The target is replication initiator protein A from Sneathia, possibly just one domain of it.

Target sequence: MLLLYEPYYQLPKNLFEMRRKGQLSLTAFDVIILFIDRYRISNFIDKKSGKVYIIYTIENLMKDLNIKNRNVLIKAINELEEKALIEKQRGYNKPTKYYIL

Starting nanobody (VHH), numbered sequentially along the chain: QVQLQESGGGLVQPGGSLRLSCTASESLYSFASMGWYRQISGKERELVARIRFLTGRTDYSDSVKGRFTITRDNTKNTVYLQMNSLKRGDTAVYYCNAKRWTDRGAEDIWGQGTQVTVSS

In silico complex, binder last:
């Protein structure tokens, strides 16, 4: 078994298949890969449901993906929700919570 | 057109076991999730068990937790529902469901249903 020395991101086979078939945009693909990576180490747990969630600001996504237009990321996140890959929960004056489905 | 082939229903005594199978006509990598809903006579269709393919997370209704187990076999494009400690209240038509990705989102695909009857 080859073990990679450097850190790596997880690439689920079903996400690769969606990208290959044109059913998931490249930006949405990049975003969900970053979400999965943050999810692996998340300590955020919704107290009522017991579900793990993440926080990832649009500003940080723009920085991490080198994207200048926030609307590009908003569209990508909406796409992920439409594909039943995430749920989002907005709160008054609180950061958006994302649940990977 | 994607099709779901269901099998494994039937008549069983209380306390008995059954295993349901649902085979998709295409790779399970095309789906966000698969699972079973059931319709008890006179009631609305309700979720029984679901496996989500991105995370591997399973969801069970409270009424079946600890008794039913959903699993998958990607090589056979099949999910299984192992139903143990069956009760008369589990009598229903069980429908396989798959949530298939499309260009614009996802759509539900339903099997034709299989009868499970728990009776002495």
């Amino acid at each position: 078994m080859l073990l990679l020395y450097e850190p790596y991101y997880q690439l689920p086979k079903n996400l690769f298949e969606m990208r290959r078939k044109g059913q998931l945009s490249l930006t949405a693909f990049d975003v969900i890969i970053l979400f999965i990576d943050r999810y692996r180490i998340s300590n955020f747990i919704d107290k009522k449901s017991g579900k793990v969630y993440i926080i990832y600001t649009i500003e940080n996504l723009m920085k991490d993906l080198n994207i200048k237009n926030r609307n590009v990321l908003i569209k990508a996140i909406n796409e992920l929700e439409e594909k039943a890959l995430i749920e989002k929960q907005r709160g008054y004056n609180k950061p958006t919570k994302y649940y990977i489905l | 057109q994607v099709q779901l082939q269901e099998s494994g229903g039937g008549l069983v005594q209380p306390g008995g076991s059954l295993r349901l199978s649902c085979t998709a006509s295409e790779s399970l990598y095309s789906f966000a999730s698969m699972g079973w809903y059931r319709q008890i006579s006179g009631k609305e269709r309700e979720l029984v068990a679901r496996i989500r393919f991105l995370t591997g997370r399973t969801d069970y209704s409270d009424s079946v937790k600890g008794r039913f187990t959903i699993t998958r076999d990607n090589t056979k494009n099949t999910v299984y529902l192992q139903m143990n400690s069956l009760k008369r209240g589990d009598t229903a038509v069980y429908y396989c469901n798959a949530k298939r990705w499309t260009d614009r989102g996802a759509e539900d695909i339903w099997g034709q249903g299989t009868q499970v009857t728990v009776s002495s």

All structures and effects described here come from a structure prediction model, not from measurement, and real binding may differ.

## Design 1: Tyr29His/Leu54Met

For the Tyr29His/Leu54Met variant, we'd expect binding to be much weaker than that of the parent, here the starting nanobody. The binder's Tyr29, in CDR1, lies against target Lys13, Asn14 and Glu17, while its Leu54, in CDR2, covers target Pro12 and Leu15. The model cannot place the variant reliably. Histidine is smaller and more polar than tyrosine, and methionine is more flexible than leucine, so either could loosen the fit. The parent stays.

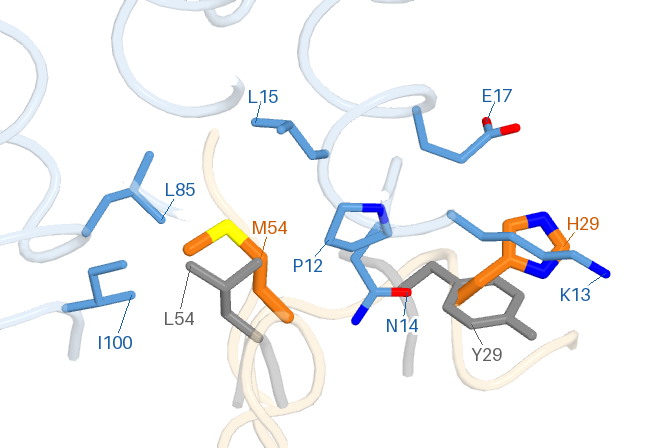
Leu54Met and Tyr29His near target Pro12, Lys13, Asn14, Leu15 and Glu17, with old side chains in gray, new ones in orange and target residues in blue. Throughout, dashed lines are the polar contacts of just the one model drawn; the description keeps to bonds found in a majority of the models.

## Design 2: Tyr29Leu/Trp101Leu

Predicted affinity after Tyr29Leu/Trp101Leu is sharply reduced. Trp101, in the binder's CDR3, spans target Asn14, Met18, Lys83 and Leu85 and hydrogen bonds to the Lys83 backbone. Leucine offers less surface and cannot make that side-chain bond. That is a possible cause, but position 29 loses its ring too, and no dependable complex emerges to tell the effects apart. Neither substitution is kept.

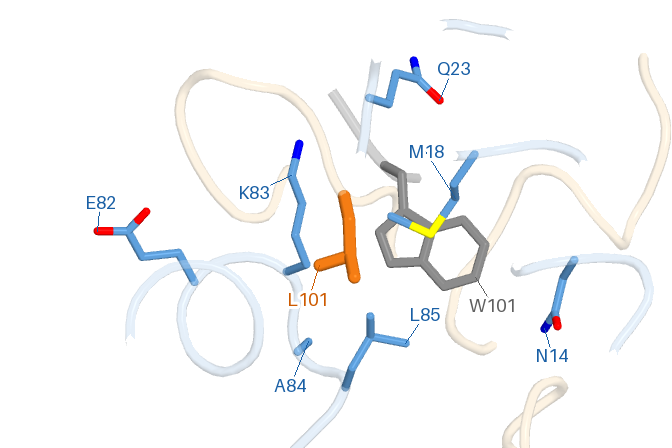
Trp101Leu, overlaid on the parent's pose, with target Asn14, Met18, Lys83 and Leu85.

## Design 3: Leu54Tyr/Asp103Pro

With Leu54Tyr/Asp103Pro, the binder is predicted to hold the target far less tightly. In the parent, Leu54 sits on the target's nonpolar Pro12 and Leu15, and the backbone of CDR3's Asp103 hydrogen bonds to target Lys83. Tyrosine may be too bulky for the first site, while proline restricts the backbone and could reshape the loop. The variant's placement is too uncertain to check either idea, and it is dropped.

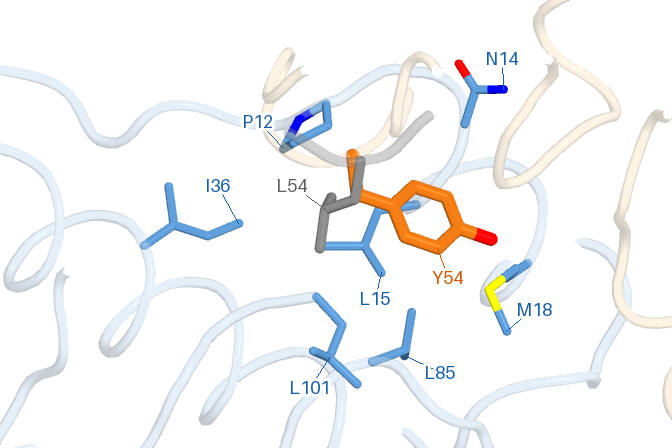
Leu54Tyr beside target Pro12, Leu15, Ile36 and Leu85.

## Design 4: Tyr29His/Gly105Tyr

According to the structural model, Tyr29His/Gly105Tyr decreases binding. Histidine again replaces the ring lying along target Lys13, Asn14 and Glu17. The binder's Gly105, in CDR3, only grazes target Glu82 and Lys83, but glycine permits backbone angles that tyrosine resists. With no trustworthy binding geometry for the variant, either change could be responsible. The parent is unchanged.

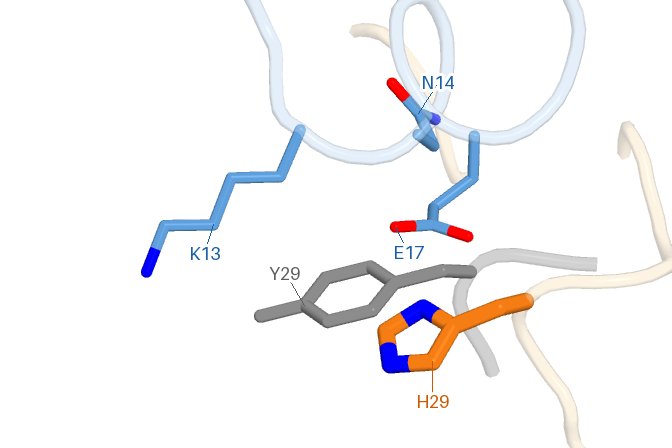
Tyr29His with target Lys13, Asn14 and Glu17.

## Design 5: Tyr29Leu/Thr55Leu

For Tyr29Leu/Thr55Leu, the model expects binding to rise. The binder's Leu29 meets the same target residues as the tyrosine did, Lys13, Asn14 and Glu17, so a ring is not essential there. In CDR2, Thr55 touched target Ile100 and Leu101, whereas Leu55 lies against Tyr39 and Ile100. A longer nonpolar side chain plausibly suits that aromatic and aliphatic pair, though the gain belongs to both substitutions together.

Since Leu29 is tolerated here, suspicion for design 2 shifts toward Trp101Leu. This design becomes the parent.

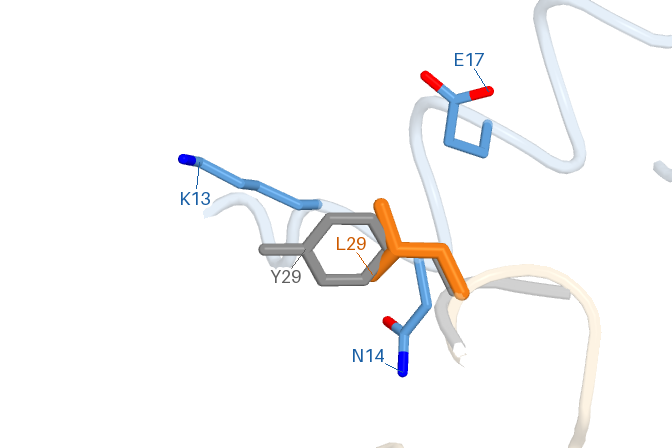
Tyr29Leu with target Lys13, Asn14 and Glu17.

## Design 6: Trp101Arg/Asp103Ile

Once Trp101Arg/Asp103Ile is made, the modelled interaction is badly undermined. The parent's Trp101 has the contacts described above, plus a bond from its own backbone to target Gln23, and Asp103 bonds through its backbone to target Lys83. The variant finds no convincing position. Putting a positive charge near Lys83 while removing a negative one may be unfavorable, and the branched isoleucine could strain the loop. Both are discarded.

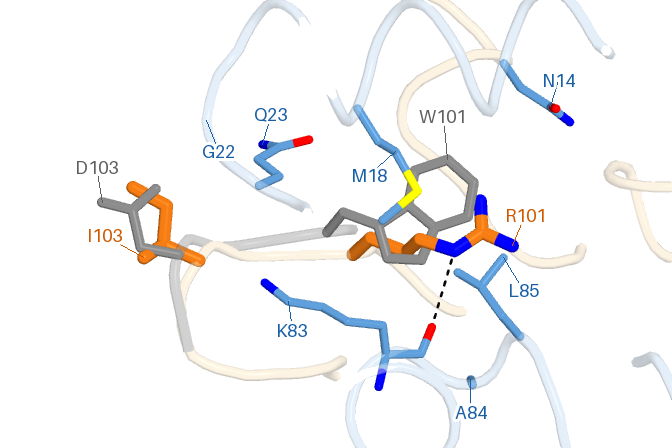
Trp101Arg and Asp103Ile near target Met18, Gln23, Lys83 and Leu85.

## Design 7: Arg57Tyr/Gly105Ile

We'd expect the Arg57Tyr/Gly105Ile variant to bind much more weakly than the parent. Arg57, in the binder's CDR2, hydrogen bonds to target Tyr39 and to the backbone of target Ile100, an arrangement a rigid tyrosine may be unable to copy. Isoleucine also adds bulk at Gly105, which just brushes target Glu82 and Lys83. No reliable complex is modelled, and the parent stays.

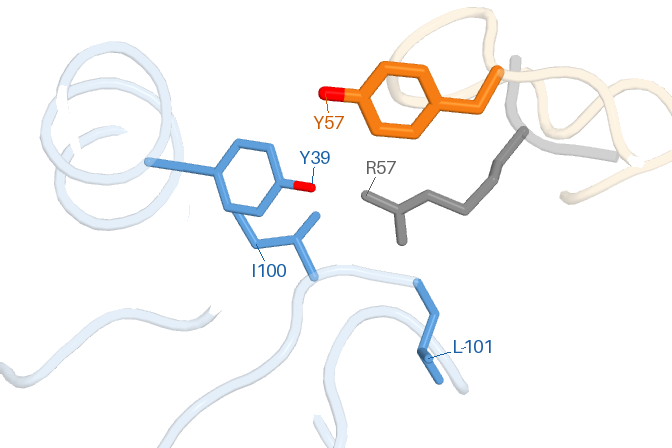
Arg57Tyr with target Tyr39, Ile100 and Leu101.

## Design 8: Leu29Gly/Arg57Gly

Computed affinity after Leu29Gly/Arg57Gly is greatly reduced. These substitutions strip two side chains from the binder: the leucine resting on target Lys13, Asn14 and Glu17, and the arginine bonded to target Tyr39 and Ile100. Glycine replaces neither interaction and makes both loops more flexible, which may be why the model cannot settle on a binding mode. Neither is carried forward.

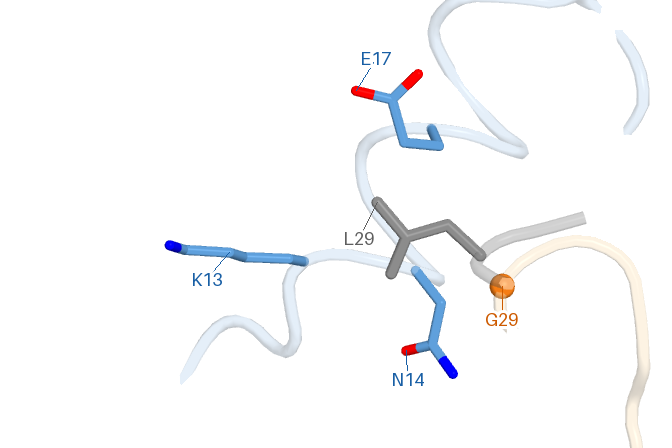
Leu29Gly with target Lys13, Asn14 and Glu17.

## Design 9: Leu29Glu/Thr102Glu

With Leu29Glu/Thr102Glu, the binder may well bind far less avidly. Glutamate at position 29 might seem a partner for target Lys13, but the site also includes target Glu17, which could repel it. Likewise, CDR3's Thr102 bonds through its backbone to target Lys83, right next to Glu82. A nearby lysine apparently doesn't guarantee that an acid is welcome, although the variant is too poorly placed to confirm any repulsion. The parent is retained.

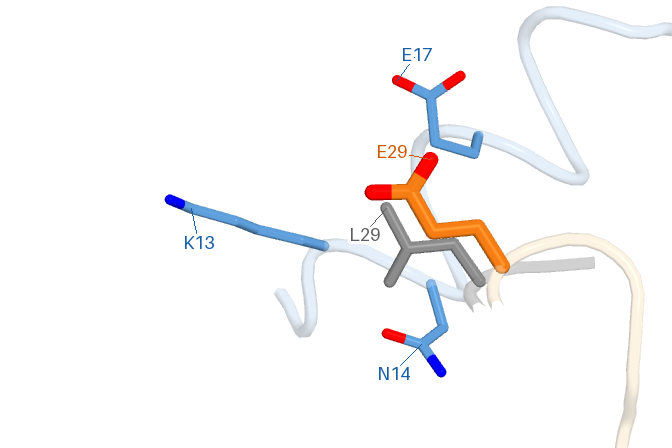
Leu29Glu with target Lys13, Asn14 and Glu17.

## Design 10: Phe53Thr/Gly105Arg

The structural model has Phe53Thr/Gly105Arg decreasing binding steeply. Phe53, in the binder's CDR2, bonds to target Asn14 through its backbone. Threonine could in principle do the same, so that contact doesn't explain the loss, though the ring may help shape the loop. Arginine at 105 brings bulk and charge to a spot that skims target Glu82 and Lys83. The variant has no credible docked position and is set aside.

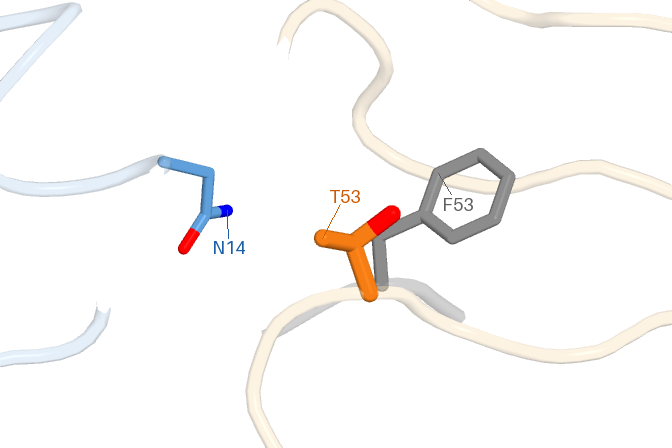
Phe53Thr beside target Asn14.

## Design 11: Leu55Phe/Asp103Gly

For Leu55Phe/Asp103Gly, the model expects binding to fall a long way. The binder's Leu55 fits against target Tyr39 and Ile100, and a flat, larger phenylalanine may not fit the same space. Glycine at 103 could loosen the stretch of CDR3 backbone that bonds to target Lys83. The predicted complex is too doubtful to distinguish these explanations, and the parent stays.

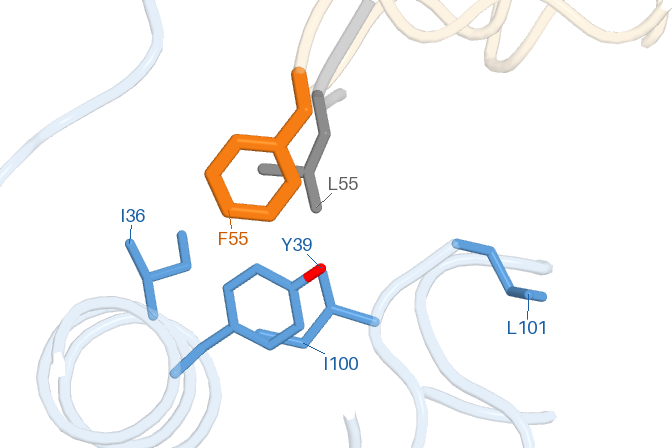
Leu55Phe among target Ile36, Tyr39, Ile100 and Leu101.

## Design 12: Phe53Ile/Leu54Thr

Once Phe53Ile/Leu54Thr is made, the predicted interaction is severely weakened. In this parent, Leu54 sits in a hydrophobic patch formed by target Pro12, Leu15, Ile32, Leu85 and Ile100. The shorter, polar threonine probably fills it poorly. Isoleucine also adds branching close to the backbone at 53, where the binder bonds to target Asn14. The model gives no firm placement, and neither change is kept.

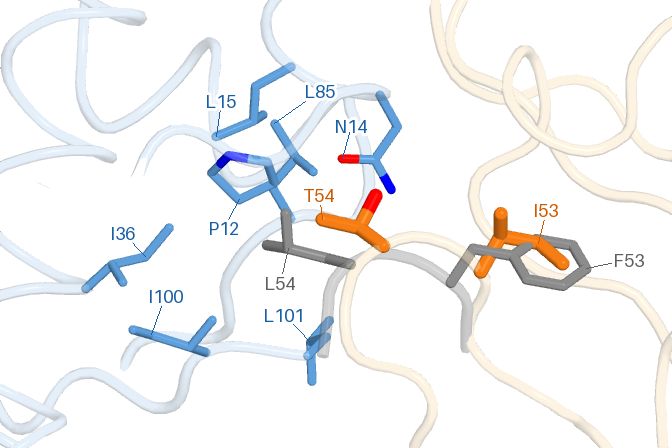
Leu54Thr and Phe53Ile, overlaid on the parent's pose, with target Pro12, Asn14, Leu15, Leu85 and Ile100.

## Design 13: Ala32Tyr/Leu55Phe

For the Ala32Tyr/Leu55Phe variant, we'd expect far weaker binding than the parent's. The binder's Ala32, in CDR1, makes only glancing contact with target Lys83 and Ala84, which need not mean there is room for tyrosine. Phenylalanine again replaces the leucine against target Tyr39 and Ile100, and again the model cannot dock the variant reliably. Two losses with different partners make Leu55Phe suspect without isolating it. The parent stays.

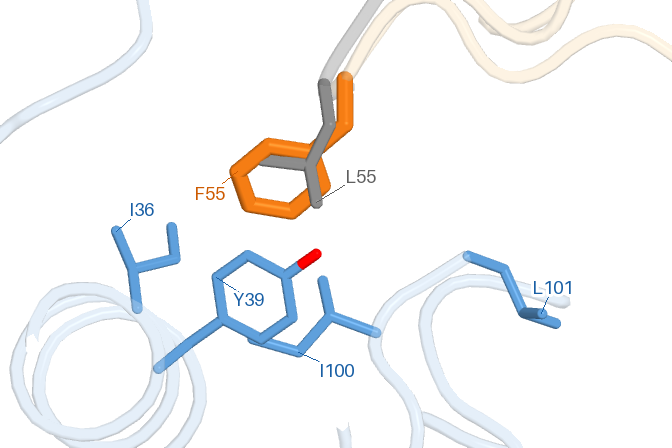
Leu55Phe with target Ile36, Tyr39, Ile100 and Leu101.

## Design 14: Arg57Lys/Thr102Ile

Predicted affinity after Arg57Lys/Thr102Ile is improved. The binder's Lys57 keeps both of the arginine's hydrogen bonds, to target Tyr39 and the Ile100 backbone, suggesting that a long, flexible donor suits this site. Ile102 keeps the backbone bond to target Lys83, and the backbone of the binder's Gly105 now bonds to Lys83 as well. Isoleucine retains threonine's branching and may settle CDR3 into a slightly different shape, but neither substitution can be credited alone. This is the new parent.

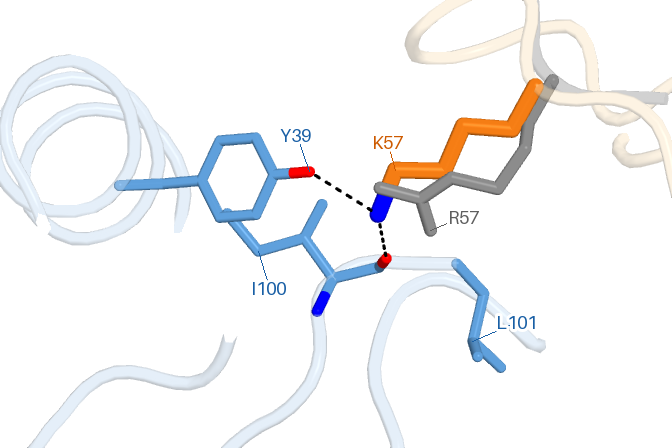
Arg57Lys with target Tyr39, Ile100 and Leu101.

## Design 15: Trp101Asn/Ala106Leu

With Trp101Asn/Ala106Leu, the binder is predicted to bind more avidly. Asn101 keeps the contact with target Met18 and the backbone bond to target Gln23, but gives up tryptophan's contacts with Asn14, Lys83 and Leu85, including the bond to the Lys83 backbone. The binder's Asp103 also loses its bond to Lys83.

In exchange, CDR3 position 106 goes from an alanine that hardly reaches target Glu82 to a leucine lying against Lys83, whose long carbon chain can support nonpolar contact. That may compensate, though the contacts alone don't explain a net gain. Tryptophan appears dispensable, at least alongside Leu106. Both substitutions pass into the parent.

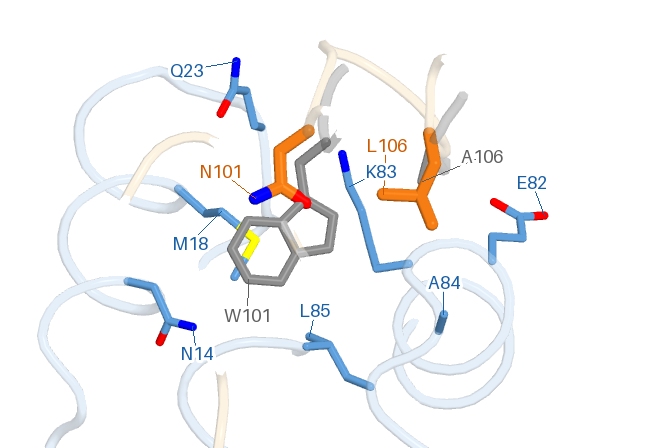
Trp101Asn and Ala106Leu near target Met18, Gln23, Glu82, Lys83 and Leu85.

## Design 16: Leu55Trp/Asn101Phe

According to the model, Leu55Trp/Asn101Phe greatly decreases binding. Tryptophan is even larger than phenylalanine and may crowd target Tyr39 and Ile100, where the parent's Leu55 sits. Phe101 puts a ring back where Asn101 touches target Met18 and bonds through its backbone to Gln23. Tryptophan was accommodated there earlier, so size alone is a poor explanation at 101. The variant cannot be positioned with any certainty and is dropped.

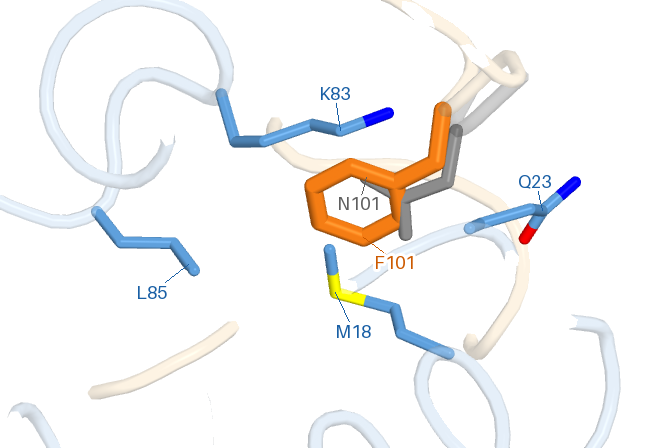
Asn101Phe with target Met18, Gln23, Lys83 and Leu85.

## Design 17: Arg52Thr/Asp103Asn

For Arg52Thr/Asp103Asn, the model expects binding to fall. The binder's Thr52, in CDR2, keeps arginine's contact with target Leu101 and adds a hydrogen bond to its backbone. Asn103, like the aspartate, only skims target Lys21, Gly22, Gln23 and Lys83. The binder's Leu54 gains contact with target Ile36, and its Leu55 with target Leu101, but Lys57 loses its bond to target Tyr39. That lost bond, or the removal of two charges, may outweigh the additions. The parent is kept.

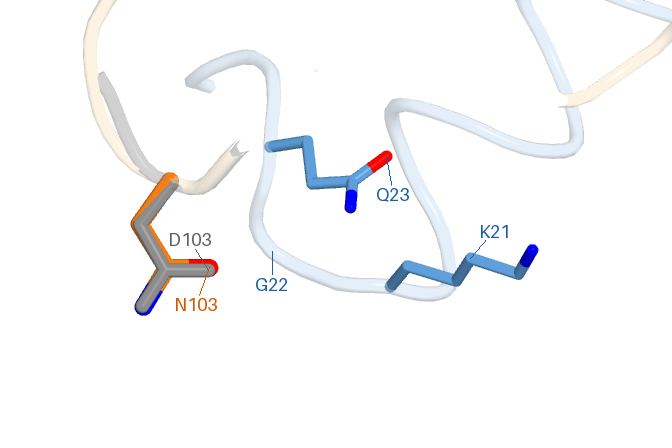
Asp103Asn near target Lys21, Gly22 and Gln23.

## The best design and what the target wants

Design 15 is the best overall, carrying Tyr29Leu/Thr55Leu/Arg57Lys/Trp101Asn/Thr102Ile/Ala106Leu. It is predicted to bind far better than the starting nanobody, with moderate confidence in the modelled interface.

Final sequence: QVQLQESGGGLVQPGGSLRLSCTASESLLSFASMGWYRQISGKERELVARIRFLLGKTDYSDSVKGRFTITRDNTKNTVYLQMNSLKRGDTAVYYCNAKRNIDRGLEDIWGQGTQVTVSS

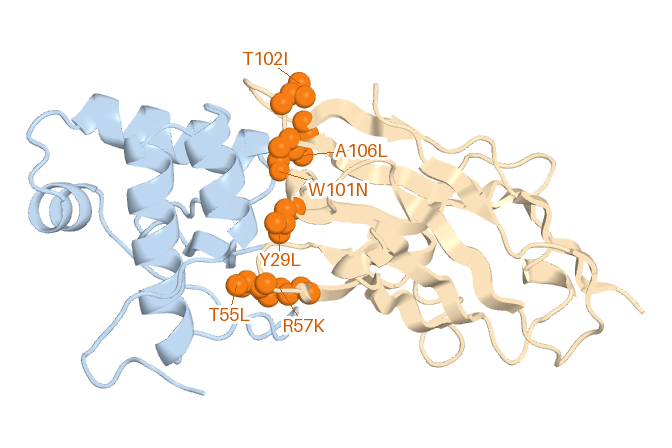
The whole final complex, with the target in pale blue, the binder in pale orange and side chains that differ from the start as orange spheres.

The predictions favor medium-sized aliphatic side chains at three CDR1 and CDR2 positions. The binder's Leu54 fills the patch of target Pro12, Leu15, Ile32 and Leu85, Leu55 meets target Tyr39 and Ile100, and Leu29 lies along target Lys13, Asn14 and Glu17. Around them, the favored binder keeps Ser30 bonded to target Lys21, the Phe53 backbone bonded to target Asn14, and Arg52 against target Leu101. Position 57 suits a long donor, lysine or arginine, that reaches target Tyr39 and the Ile100 backbone.

In CDR3, the predictions favor a loop arranged around target Lys83, with backbone bonds from Ile102 and Gly105 and nonpolar contact from Leu106. The binder's Arg104 forms a salt bridge with target Glu82, and a small Asn101 is enough to reach target Met18 and Gln23.

Every substitution was tested in a pair, so the warnings are tentative. The predictions argue against aromatic rings at binder positions 54 and 55, histidine, glycine or glutamate at 29, and leucine, arginine or phenylalanine at 101. They also discourage replacing Phe53, Asp103 or Gly105: the last two make little contact beyond the backbone, yet every design that changed any of the three was predicted to bind less well.